Interviewer: What is the target, and where does the binder sit?

Designer: It is a PPOX class F420-dependent oxidoreductase from Nocardioides zeae. The binder, a nanobody, is modelled against a patch made mostly of strands and loops, where small nonpolar residues lie among charged ones.

Interviewer: The target sequence is: MAPTTPASPPVADEKYVVLTTFTKDGRPKPTPVWIVPFEGAAAVWTVRDSWKVKRVRASGRVQVQGSDVRGKRTHGPTYAGVGRLLDDETSARVAREVVRKYGLFGRLTVLGSRLRRGGAGTVGILLEVERAEG

The starting nanobody, numbered sequentially rather than by an antibody scheme, is: QVQLQESGGGLVQAGGSLRLSCAASGSTVSINFITWYRQAPGKQREWVATMLPSGRTFYASSVEGRFTLSRDNAKNTVYLQMNSLKPEDTAVYYCNLDRGSGDYWGQGTQVTVSS

The two are predicted to dock like this:
């Protein structure tokens, strides 16, 4: 029997998710992203110079829910909690998990981003989330 | 509809303590996913602390070690215990209940810390 990872939420196993970050006045801003299980939680890998990163730095509040590839249709329960920006070394480990999970498309995305932005142009966000409804 | 009310704010000297409360009324909805924010005059609202439904808590680095979240399920209330208060903690404090599909805010309670 394989061990369960009790801190990793099931949404981390979704192929695609909508990550919602919030403005300072609490307005939701959803974006479609890839997600990976990471160190007992979940993580996403994204462009550092982006509004979602600025919002996470400012408030930390996030939601995540399974979705289609474009984030237009959602499914399953919403998970909510706190996002934390990861340092460069840990962000690189998240990128490796993206490559592992998404195969060729993950490799092309990570490589393309590194060619366009360098390694420091992206960042991981650790998602410490739980199912929002009781 | 859920109506949130913060209470427990006031004027306190630096080094003092206050306990803020966030309670719901008009609904059977559990207050189990509460985030506190604060906003000082002329500044952007900032995240202070979050309690997840499991009871796990997270704190902004500026308050960690001084502020503590707790919950009284019988009263459907979440508390923010604020110890070792500093003048920079002066702000209006807001609670937010996250339901996943939407959220609710209180009207805020003023905390003023004098030196």

Designer: Every complex here is a computed model, and every binding outcome a prediction. Each variant is compared with the reference, the best design so far.

Interviewer: Binder Phe58, in CDR2, rests against target Val82 and Glu128. Is phenylalanine 58 to lysine predicted to be an improvement?

Designer: No, a step backward, with no reliable placement on the target. A flexible, charged chain probably covers the valine less well than a flat ring.

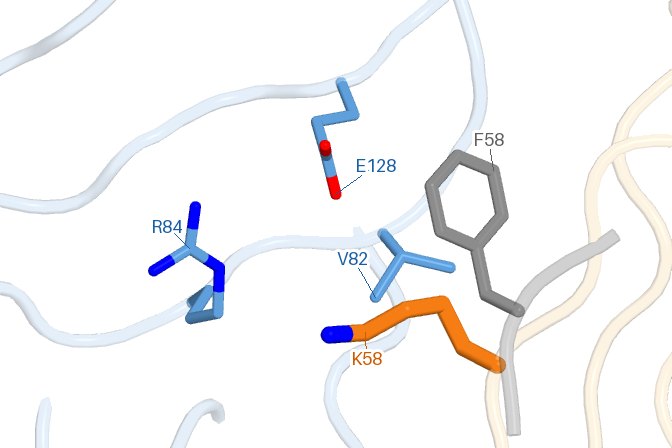
Phenylalanine 58 to lysine near target Val82, Arg84 and Glu128, with the old side chain gray, the new orange and the target blue. The close-ups each come from a single predicted structure, whose polar contacts are dashed; the discussion ignores those that don't recur across predictions.

Interviewer: Binder Pro53, also in CDR2, touches target Glu130. What is your verdict on proline 53 to leucine together with phenylalanine 58 to tyrosine?

Designer: A predicted hindrance. The binder's position becomes uncertain, so contacts cannot show which mutation is responsible.

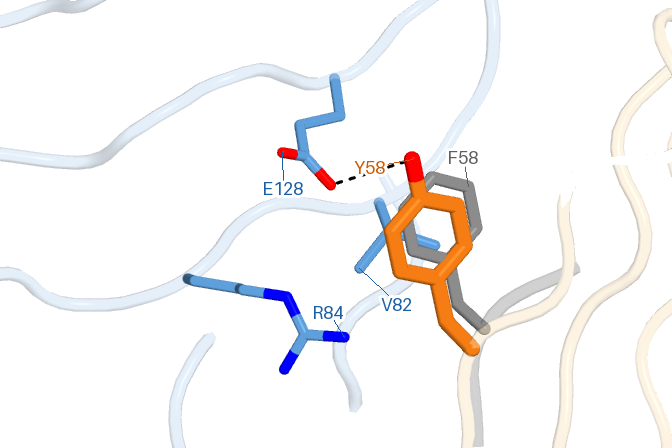
Phenylalanine 58 to tyrosine, with target Val82, Arg84 and Glu128.

Interviewer: Binder Asp98, in CDR3, forms a salt bridge with target Arg61 and a hydrogen bond with target Gln63. Does aspartate 98 to glutamate, plus phenylalanine 58 to tryptophan, affect binding?

Designer: It seems to: predicted binding weakens, and no dependable complex emerges. Both side chains grow, so crowding is possible, but their effects cannot be separated.

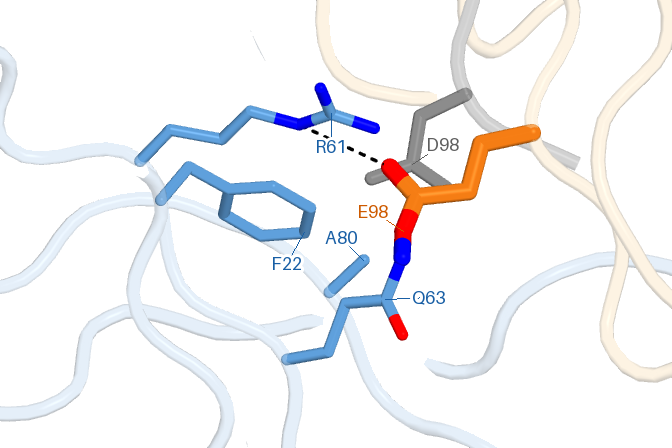
Aspartate 98 to glutamate, with target Phe22, Arg61, Gln63 and Ala80.

Interviewer: Binder Asn96, in CDR3, only grazes target Arg61. How would binding shift with asparagine 96 to serine?

Designer: It is predicted to stay about level. Serine makes no lasting contact, and binder Phe33 loses touch with target Ala132. The asparagine apparently contributes little, and the starting design remains the reference.

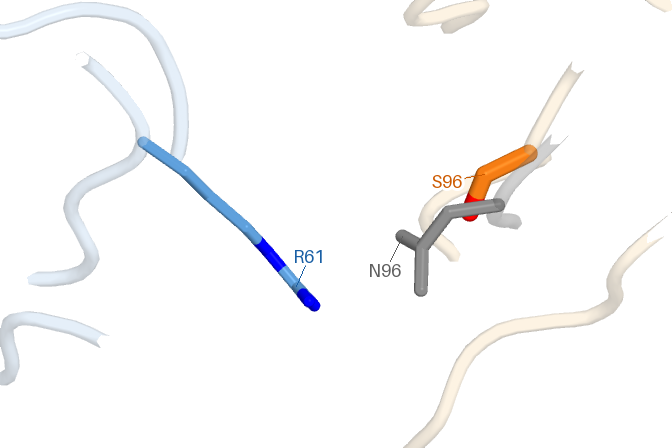
Asparagine 96 to serine, with target Arg61.

Interviewer: Back at the binder ring that covers target Val82 and Glu128, is phenylalanine 58 to asparagine predicted to improve on the reference?

Designer: No, it does worse, and its placement is unreliable. Like lysine, asparagine presumably cannot replace that broad nonpolar face.

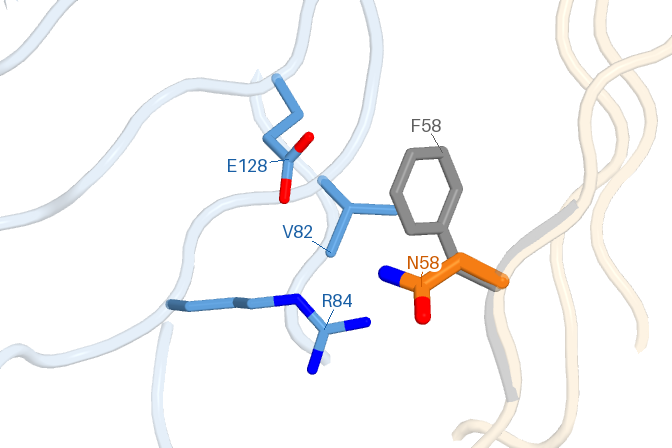
Phenylalanine 58 to asparagine, overlaid on the reference pose, with target Val82, Arg84 and Glu128.

Interviewer: Binder Ser54, in CDR2, hydrogen-bonds with target Glu130, partly through backbone. Is serine 54 to tyrosine a help, a hindrance or neither?

Designer: A hindrance in the prediction, with no trustworthy bound arrangement. Tyrosine keeps a hydroxyl, but probably holds it too far out for the same bonding.

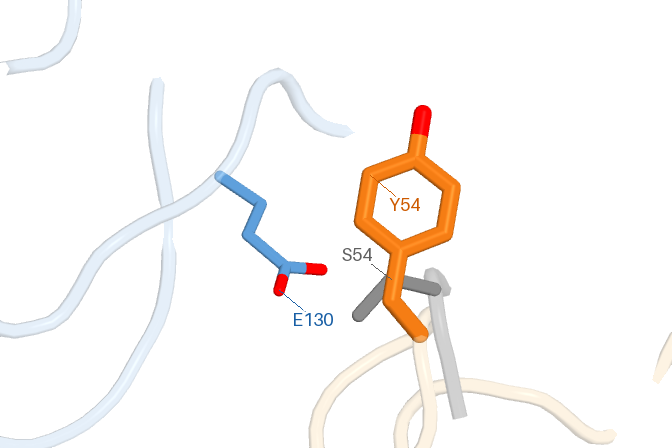
Serine 54 to tyrosine, with target Glu130.

Interviewer: Does serine 54 to lysine, beside that same target glutamate, affect binding?

Designer: Predicted binding weakens, and the model cannot settle the binder despite the complementary charge. Taken with tyrosine, this suggests the position needs a short hydrogen-bonding side chain.

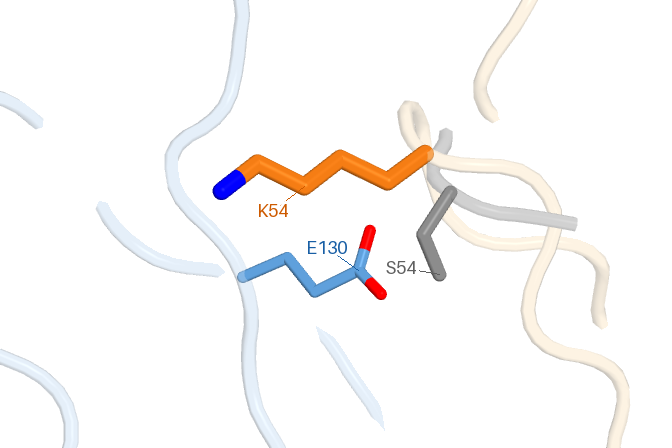
Serine 54 to lysine, with target Glu130.

Interviewer: Binder Arg56, in CDR2, makes a salt bridge with target Glu128. How would binding shift with arginine 56 to valine?

Designer: It is expected to weaken. No clear binding position appears, plausibly because valine has neither the charge nor the reach for that bridge.

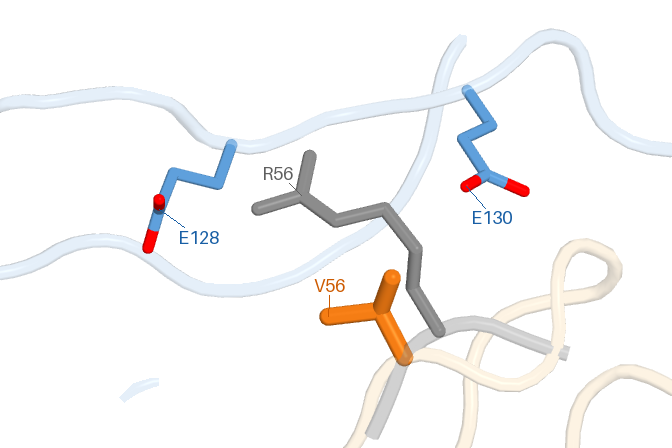
Arginine 56 to valine, with target Glu128 and Glu130.

Interviewer: At the same bridge, is arginine 56 to glutamate a predicted improvement?

Designer: No, a step backward, again with uncertain placement. Both replacements remove the positive charge, and this one may also repel target Glu128 and Glu130.

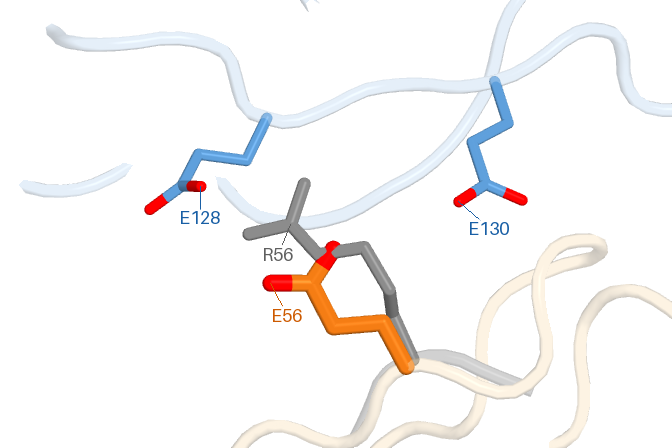
Arginine 56 to glutamate, overlaid on the reference pose, with target Glu128 and Glu130.

Interviewer: Binder Gly100, in CDR3, just brushes target Gln63, Thr78 and Ala132. What is your verdict on glycine 100 to leucine?

Designer: A predicted help, and it becomes the reference. Leucine lies against target Thr78 and Ala132. Target Arg61 gains packing from binder Asp98 and a backbone hydrogen bond with binder Arg99. Meanwhile binder Phe33, Trp47 and Pro53 lose contact with target Ala132, Ser59 and Glu130, respectively. Covering surface that glycine leaves bare probably outweighs those losses.

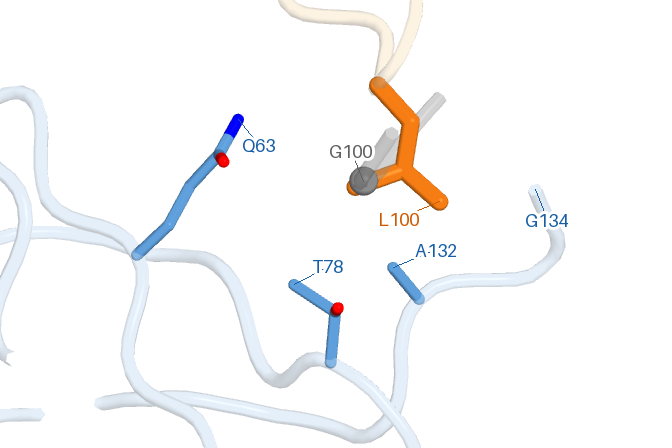
Glycine 100 to leucine, with target Gln63, Thr78, Ala132 and Gly134.

Interviewer: Binder Phe33, in CDR1, sits on target Ala80 and Gly81. Does phenylalanine 33 to valine affect binding?

Designer: It seems to: predicted binding improves greatly, and this variant becomes the reference. Valine touches the same residues. Binder Pro53 regains target Glu130 and binder Asp98 hydrogen-bonds to target Gln63, though binder Arg99 loses its backbone bond. A compact side chain may let the surrounding loops seat better.

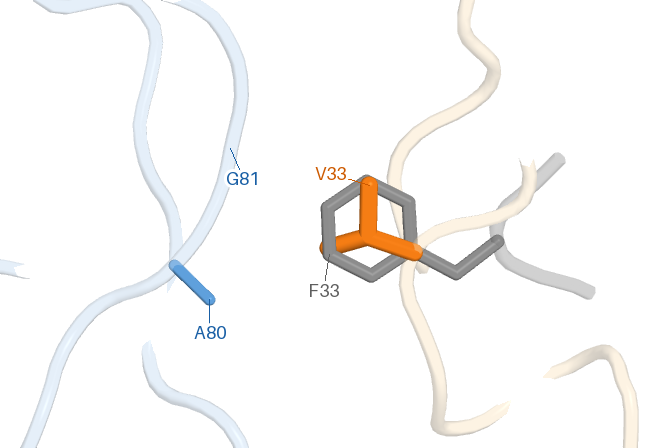
Phenylalanine 33 to valine, with target Ala80 and Gly81.

Interviewer: Binder Pro53 now meets target Glu130, while binder Asp98 engages target Arg61 and Gln63. How would binding shift with proline 53 to arginine plus aspartate 98 to glutamate?

Designer: It is predicted to strengthen, so both join the reference. Arginine makes a backbone hydrogen bond with target Glu130, and lies along target Glu133 in a salt bridge. Glutamate keeps the aspartate's contacts. Binder Asn32 now touches target Ala132 and hydrogen-bonds to the backbone of target Glu133. The added charge pair is a plausible reason, but neither mutation is isolated. Glutamate also appears in the weaker tryptophan variant, so its own effect is unclear.

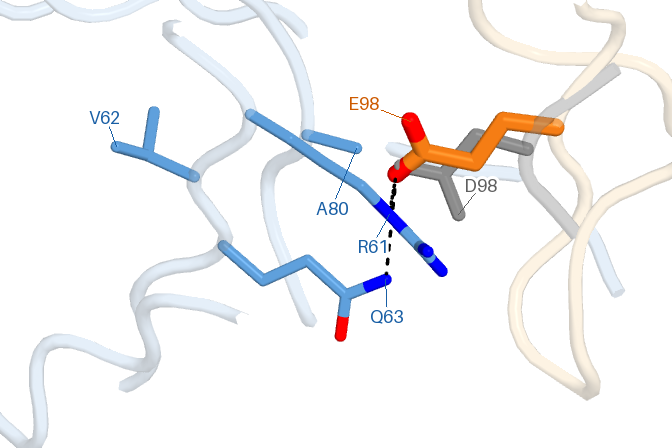
Aspartate 98 to glutamate, with target Arg61, Val62, Gln63 and Ala80.

Interviewer: Binder Leu100 now contacts target Thr78, Ala132 and Gly134. Is leucine 100 to tyrosine predicted to improve on the reference?

Designer: No, it is a large step backward. Tyrosine keeps only target Gly134. The spot seems to suit a medium aliphatic side chain, with glycine too small and a rigid ring the wrong shape.

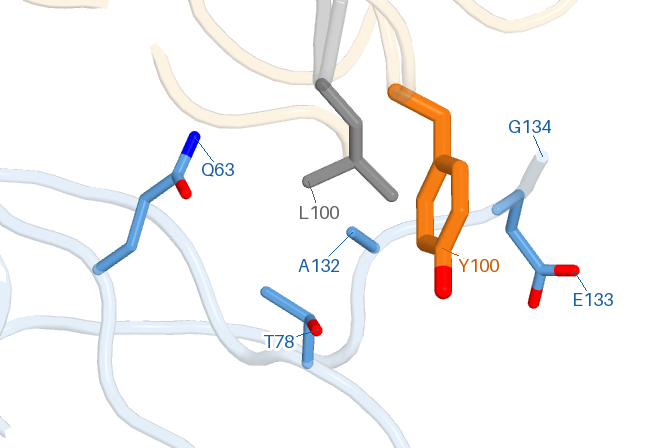
Leucine 100 to tyrosine, with target Gln63, Thr78, Ala132, Glu133 and Gly134.

Interviewer: Binder Val33 covers target Ala80 and Gly81, and binder Arg53 engages target Glu130 and Glu133. Is valine 33 to glutamine with arginine 53 to glycine a help, a hindrance or neither?

Designer: A severe hindrance, as predicted by the model. Glutamine retains only target Gly81, and glycine hardly reaches target Glu130. Binder Asn32 trades target Ala132 and Glu133 for Ala80, and binder Trp47 loses target Arg84. Both the missing salt bridge and the poorer nonpolar fit could contribute.

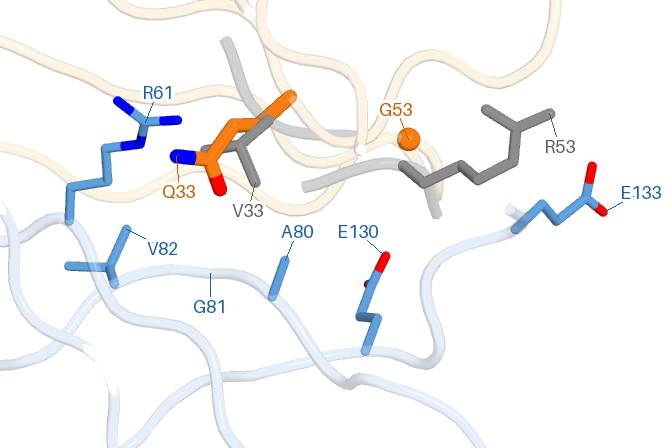
Valine 33 to glutamine and arginine 53 to glycine, with target Ala80, Gly81, Glu130 and Glu133.

Interviewer: Binder Leu52, in CDR2, nestles against target Gly81, Val129 and Glu130, while binder Gly102, in CDR3, skims target Arg61. Does leucine 52 to isoleucine with glycine 102 to serine affect binding?

Designer: It seems to: predicted binding weakens. Isoleucine keeps only target Glu130, and serine remains marginal. Binder Leu100 gains a backbone hydrogen bond with target Gln63 but loses target Ala132, and binder Glu98 loses its bond to that glutamine. Branching nearer the backbone may spoil the fit, though serine could also alter CDR3.

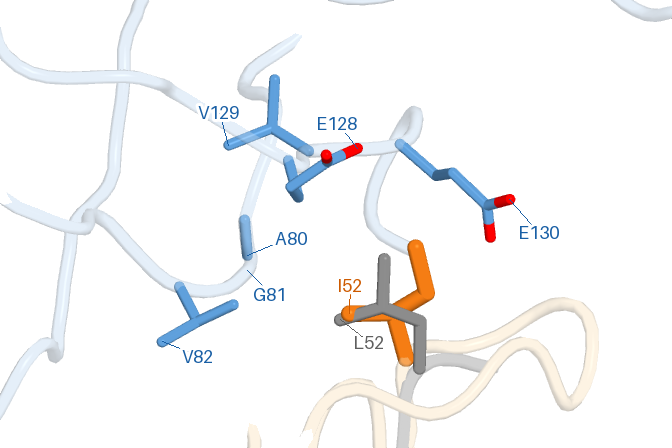
Leucine 52 to isoleucine, with target Gly81, Val129, Glu130 and their neighbours.

Interviewer: Which design is best overall?

Designer: The one combining phenylalanine 33 to valine, proline 53 to arginine, aspartate 98 to glutamate and glycine 100 to leucine. It is predicted to bind far better than the start, with a confidently modelled interface.

Its sequence is: QVQLQESGGGLVQAGGSLRLSCAASGSTVSINVITWYRQAPGKQREWVATMLRSGRTFYASSVEGRFTLSRDNAKNTVYLQMNSLKPEDTAVYYCNLERLSGDYWGQGTQVTVSS

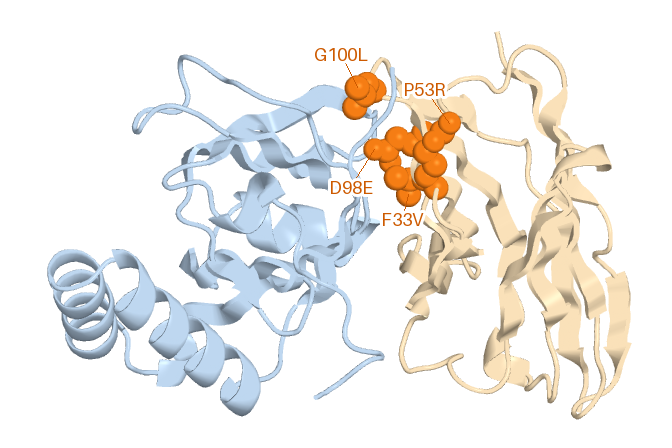
The final complex, with the target pale blue, the binder pale orange and side chains that differ from the start as orange spheres.

Interviewer: What does this target want from a binder?

Designer: The predictions favor closely fitted nonpolar side chains: compact binder Val33 on target Ala80 and Gly81, binder Leu52 on target Gly81 and Val129, binder Phe58 on target Val82, and binder Leu100 on target Thr78, Ala132 and Gly134.

Around these, they favor matched polar partners. Binder Arg53 and Arg56 pair with target Glu133 and Glu128, small binder Ser54 bonds with target Glu130, and acidic binder Glu98 and Asp103 meet target Arg61.

On the binder, they disfavor bulk at 54, losing the positive charge at 56, replacing the ring at 58 with a polar chain, and aromatic rings in place of the aliphatic side chains at 33 and 100.